Engineer: This site on a YopX family protein from Pyramidobacter mixes aromatic and aliphatic side chains with lysines and arginines. How does a minibinder cover the greasy parts while accommodating all that positive charge?

The target is: MTAHEDRDLRCTCFKDSRRRDIYEGDILDFRFMSRTRNRRFCGYVTYCNKKKWHTVRFKKGKLEKPLFIVCAFGKPVVIGNIYENPELLEQEAPNA

The 86-residue starting binder is: ESDYVEVYLGFKDGKVEAAVVIYRKDGKWRVKWVKSVESFTEDGNSATITLRFPNGKTVKLRLVYESEDDGRPLLKQKNADVSLLQ

Folding the sequences together gives this model.
Amino acid sequence: MTAHEDRDLRCTCFKDSRRRDIYEGDILDFRFMSRTRNRRFCGYVTYCNKKKWHTVRFKKGKLEKPLFIVCAFGKPVVIGNIYENPELLEQEAPNA
Amino acid sequence: ESDYVEVYLGFKDGKVEAAVVIYRKDGKWRVKWVKSVESFTEDGNSATITLRFPNGKTVKLRLVYESEDDGRPLLKQKNADVSLLQ
Repeated sequence: MTAHEDRDLRCTCFKDSRRRDIYEGDILDFRFMSRTRNRRFCGYVTYCNKKKWHTVRFKKGKLEKPLFIVCAFGKPVVIGNIYENPELLEQEAPNA
Repeated sequence: ESDYVEVYLGFKDGKVEAAVVIYRKDGKWRVKWVKSVESFTEDGNSATITLRFPNGKTVKLRLVYESEDDGRPLLKQKNADVSLLQ
């Protein structure tokens, strides 16, 4: 077994659209553009051991996208984290 | 686990301008960053995309859109021939 580590302050090495560092457990407000519409989402950052990269889980955990995809195409903004702001994941729509 | 490919698309002004390829080969997940999208043609729920990579190699893929409205755009193919991406 590898050494047990606390999970606080795990930096992902990605920044949000306002140049803020993104950490594991952060909650992101992000959006995706299709051909015809811009969809808005709220999700949290976790690590996928199987794929060996960070992912964003959203829609009450039903969906996920790699964090590098969200950063590349989603213009994410850190709006809180699951440790201090768990209520943000229980709300249907984030406050702008 | 079967071989698998996903392609995430970036749109600007209604046109595909960027893409990222994620694929699985022999149980391992890999990312290929794309230098340019050379062509993109849709036919119903499927698309054909030609991608140029930084090493100059081009790859043509035939993929399907994910069927649910879940933050598109994503194209995927199960049981894909990923040898062209290696």

Analyst: Its sheet lays Y8, A18, V20, I22, V31 and W33 over a patch that includes target W53, F68, I69 and F73, while binder E42 pairs with target R35. Every structure and outcome here is predicted, and none is measured. Each step is compared with the template, the best design so far.

Engineer: What does G71P do in a binder loop?

Analyst: The score hardly moves. Glycine only grazes target F32, whereas proline nestles against F32, F41, F58 and K65. Other contacts come and go, and the extra coverage brings no net benefit, so glycine stays.

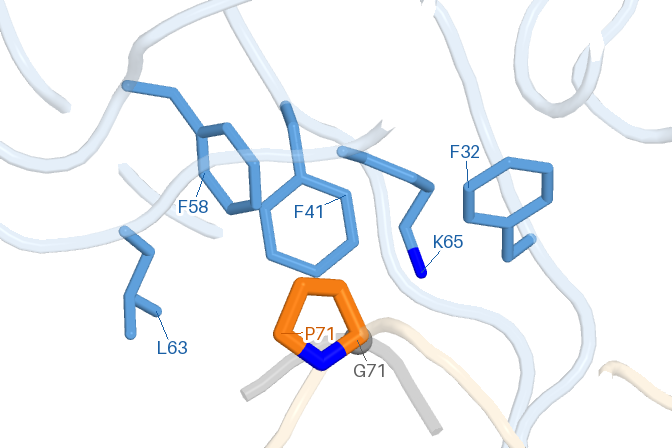
G71P near target F32, F41, F58, L63 and K65, with the old side chain gray, the new one orange and the target's residues blue. In every panel, a dashed line is a polar contact in that particular model; the description keeps to bonds found in a majority of the models.

Engineer: And I22M, in the binder's second strand?

Analyst: Predicted affinity falls sharply. Isoleucine rests against target W53 and F68, and methionine keeps both while reaching P66. Perhaps the flexible chain fits less snugly than a compact, branched one.

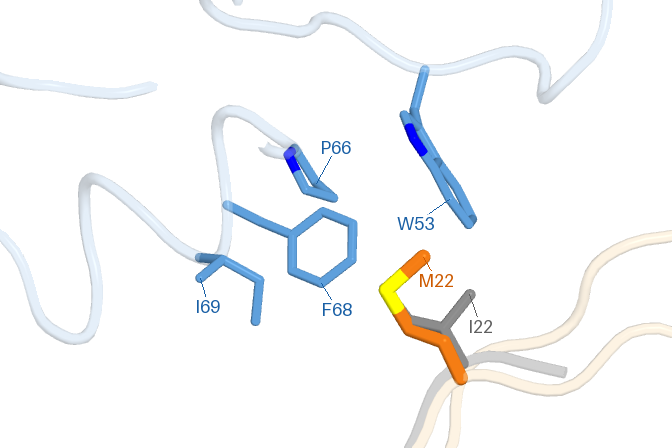
I22M with target W53, P66, F68 and I69.

Engineer: What about F40D, in the fourth strand?

Analyst: It scores below the template. Phenylalanine brushes target R35, but aspartate finds no lasting partner despite its opposite charge, and binder E1 loses its salt bridge to target K50. Removing the ring may disturb the binder's own packing.

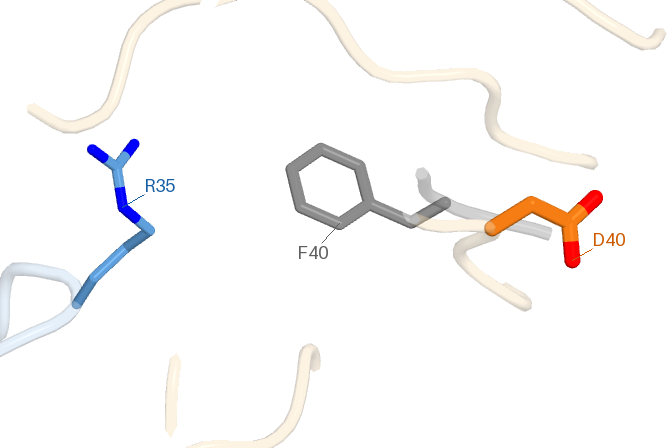
F40D beside target R35.

Engineer: How does V31I fare in the third strand?

Analyst: The predicted effect is neutral. Both branched side chains touch target W53 and F68, so the extra carbon seems tolerated but unrewarded.

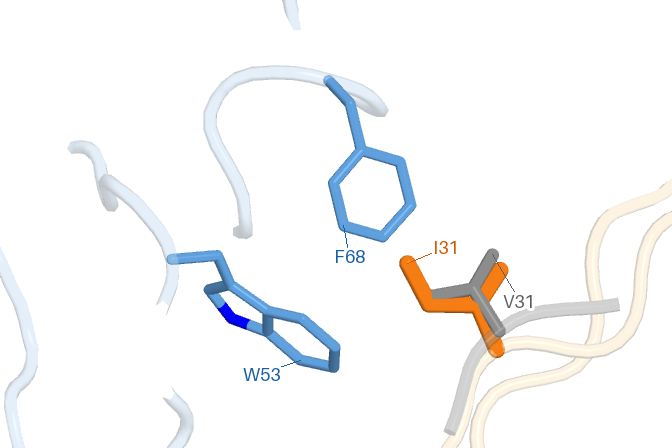
V31I with target W53 and F68.

Engineer: What happens with the loop substitution D70P?

Analyst: It scores level with the template. Aspartate has only glancing contact with target F41 and L63, and proline has no persistent contact, so little appears to be at stake.

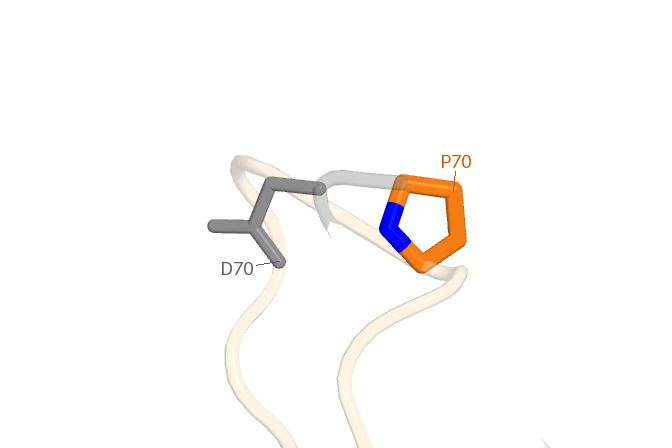
D70P with the old binder overlaid on the new pose, and no target residue near enough to draw.

Engineer: And D70L at the same position?

Analyst: Predicted affinity is again about the same. Leucine lies against target F41 and K59, closer engagement than aspartate manages, but without a computed gain. The starting design remains the template.

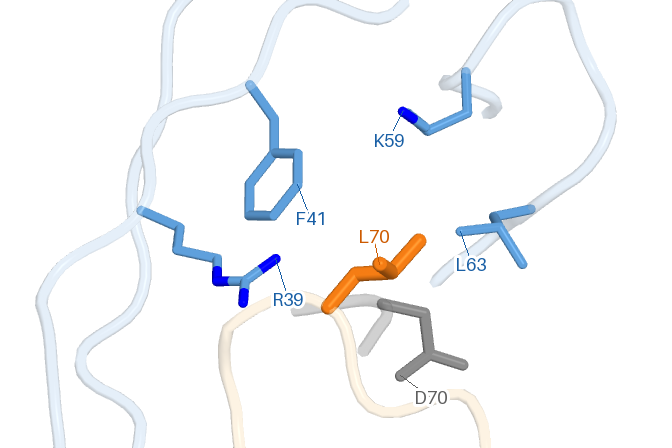
D70L among target R39, F41, K59 and L63.

Engineer: Back in the second strand, what does I22F give?

Analyst: It is far inferior by the score. Isoleucine's fit against target W53 and F68 gives way to a pose too uncertain to interpret. Together with methionine, this suggests that the position needs a particular shape as well as hydrophobicity.

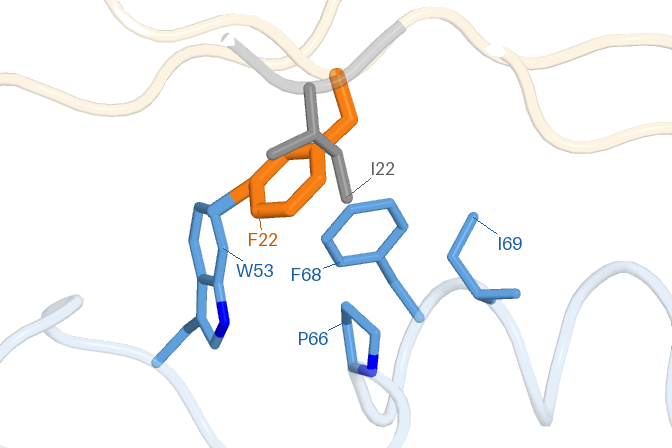
I22F with target W53, P66, F68 and I69.

Engineer: What does F40Y do?

Analyst: The modelled interaction holds steady. Tyrosine gives up the faint contact with target R35, as aspartate does, but keeps a ring. That fits the idea that the ring matters mainly within the binder.

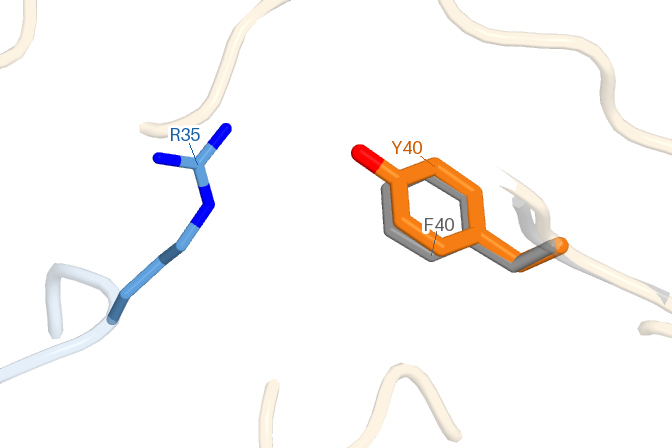
F40Y beside target R35.

Engineer: How about P73Y, in a binder loop?

Analyst: There is no appreciable change in score. Proline skims target F32 and M33, while tyrosine leans on target K65 and hydrogen bonds to it. That added bond doesn't translate into a predicted advantage.

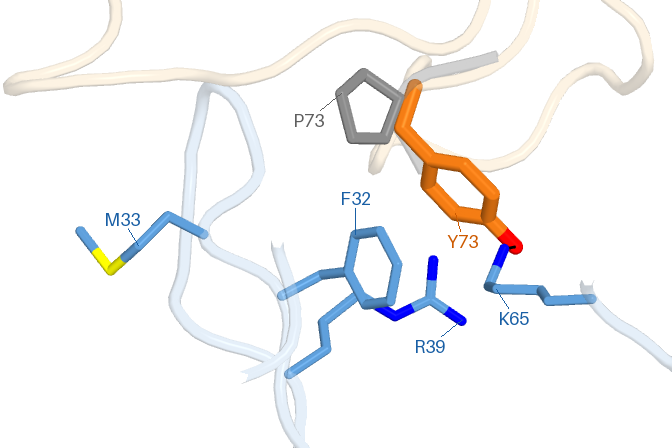
P73Y with target F32, M33, R39 and K65.

Engineer: And L9M, in the first strand?

Analyst: Predicted affinity stays where it is. Either side chain has only marginal contact with target F73. A new backbone hydrogen bond between binder D69 and target K59 makes no evident difference.

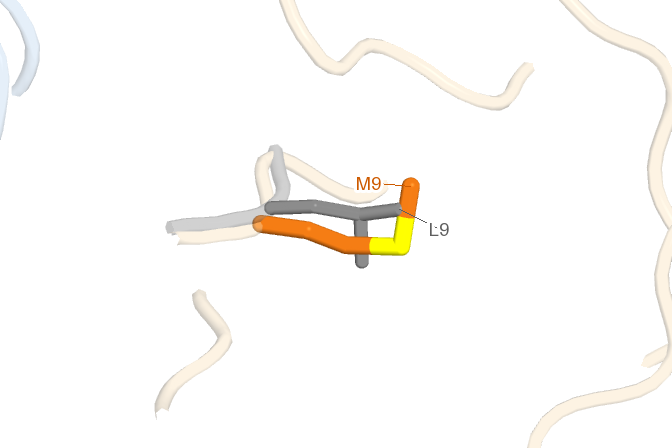
L9M, with no target residue near enough to draw.

Engineer: Next door, what does G10K do?

Analyst: Predicted affinity rises. Glycine scarcely reaches target F73, whereas lysine lies against it. Lysine's hydrocarbon stem can cover an aromatic ring while its charge stays in water, and replacing glycine may also steady the strand. The template now carries G10K.

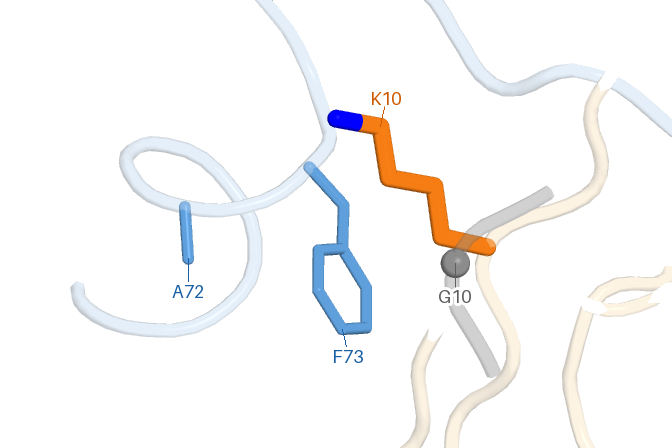
G10K with target A72 and F73.

Engineer: What about A19M, in the second strand?

Analyst: The modelled interaction gets much weaker. Methionine turns alanine's slight contact with target F73 into a fuller one, but binder K10 loses F73, Y8 loses target P66, and F11 loses target M33. The added bulk probably unsettles the neighbouring strand.

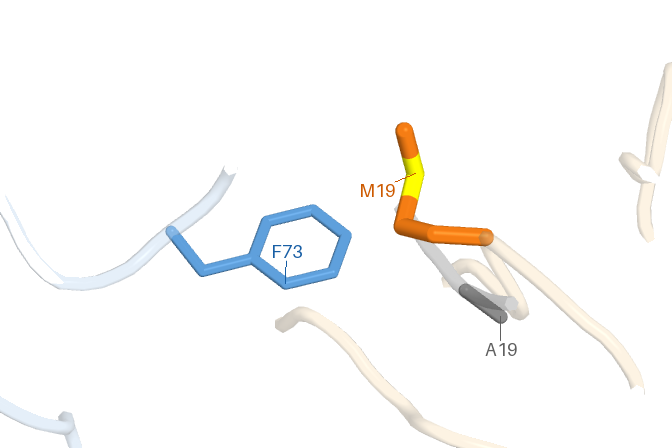
A19M beside target F73.

Engineer: How does G14K, in a loop, compare?

Analyst: It roughly ties with the template. Like glycine, lysine stays at the fringe of target R35, and binder F11 slips off target M33. Glycine is retained.

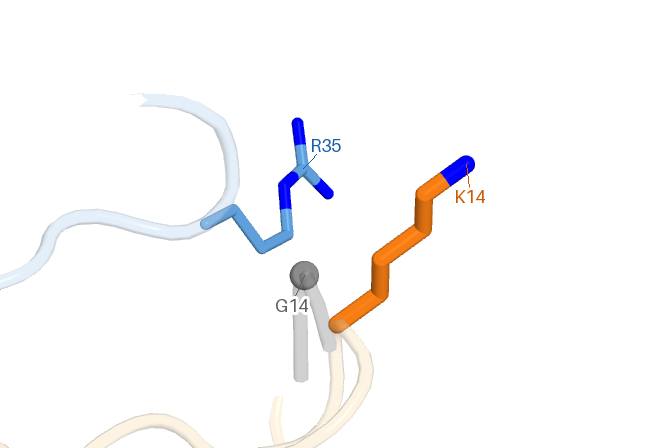
G14K beside target R35.

Engineer: What comes of Y8W, in the first strand?

Analyst: The predicted effect is negligible. Tryptophan covers target K65, P66 and I69 just as tyrosine does, so either aromatic seems to serve. Tyrosine stays.

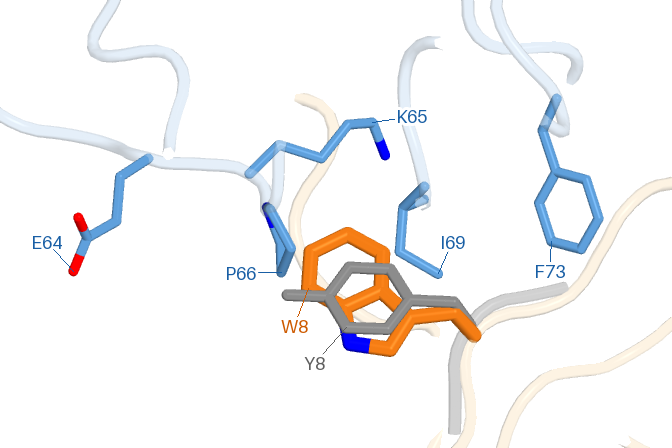
Y8W with target E64, K65, P66, I69 and F73.

Engineer: Returning to binder position 73, what about P73I?

Analyst: It scores above the template. In the current template, proline already sits against target F32, and isoleucine does too. The gains lie elsewhere: binder Y8 touches target F73, and binder D70 settles against target K65 with a salt bridge. A branched hydrophobe may seat the loop better, since tyrosine also removes the proline yet gives no gain, though on an earlier template. The template becomes G10K/P73I.

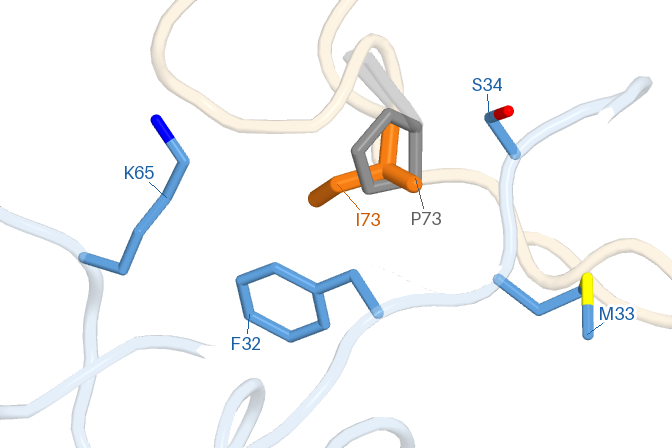
P73I with target F32, M33, S34 and K65.

Engineer: What does E42K do in the fourth strand?

Analyst: The predicted effect is strongly negative. Glutamate's salt bridge to target R35 disappears, and lysine finds no stable partner. The binder shifts and its Y8 loses its packing against target K65 and P66, suggesting that the charge pair helps hold the pose.

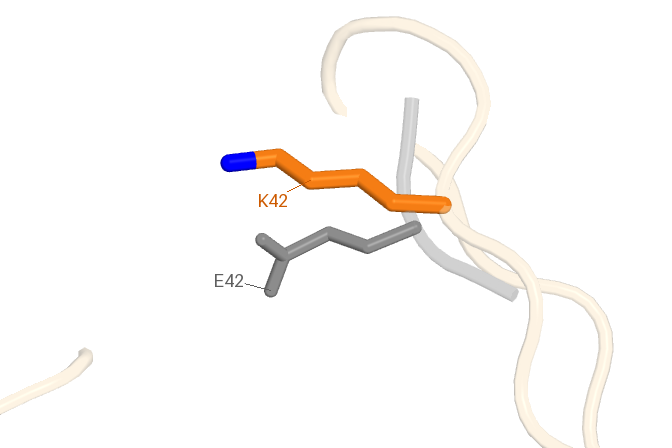
E42K with the old binder overlaid on the new pose, and no target residue near enough to draw.

Engineer: And A18P, in the second strand?

Analyst: It scores far below the template. Alanine fits against target F73, and proline loses that contact. Proline also lacks the backbone NH used in sheet hydrogen bonding, so it may distort the strand.

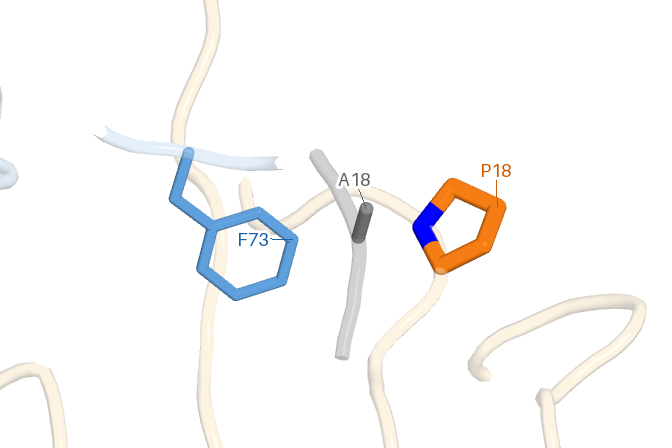
A18P beside target F73.

Engineer: What about E1L, at the binder's N terminus?

Analyst: The modelled interaction is essentially unchanged. Glutamate only loosely approaches target K50 in this template, and leucine makes no regular contact, so the charge looks dispensable. The template is kept.

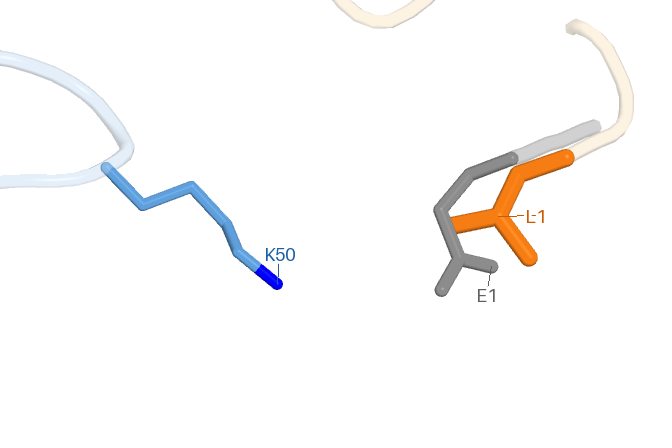
E1L beside target K50.

Engineer: Which design comes out best overall?

Analyst: G10K/P73I, which scores far above the start and has a confidently predicted interface.

Its sequence is: ESDYVEVYLKFKDGKVEAAVVIYRKDGKWRVKWVKSVESFTEDGNSATITLRFPNGKTVKLRLVYESEDDGRILLKQKNADVSLLQ

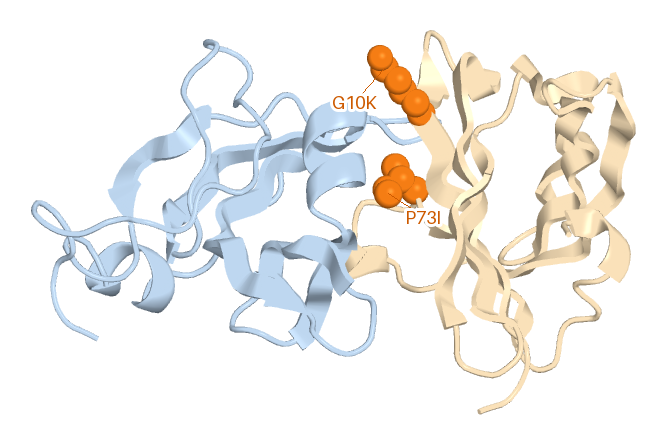
The final complex, with the target pale blue, the binder pale orange and the side chains that differ from the start as orange spheres.

Engineer: So what does this target want from a binder?

Analyst: The predictions favor a closely fitted hydrophobic sheet. Over target W53 and F68, that means isoleucine at binder position 22 and valine or isoleucine at 31, with W29 and W33 alongside. Around target I69 and F73, it means an aromatic at 8, lysine at 10, small residues at 18 and 19, and V20. At the edges, binder I73 meets target F32, F11 lies along target M33 to R35, and E42 pairs with target R35. Binder D70 pairs with target K65, though its importance in the final design is untested.

They disfavor methionine or phenylalanine at 22, bulk at 19, proline at 18, aspartate in place of the ring at 40, and a positive charge at 42. Extra contacts alone often leave predicted affinity unchanged, so the fit of the whole face seems to matter more.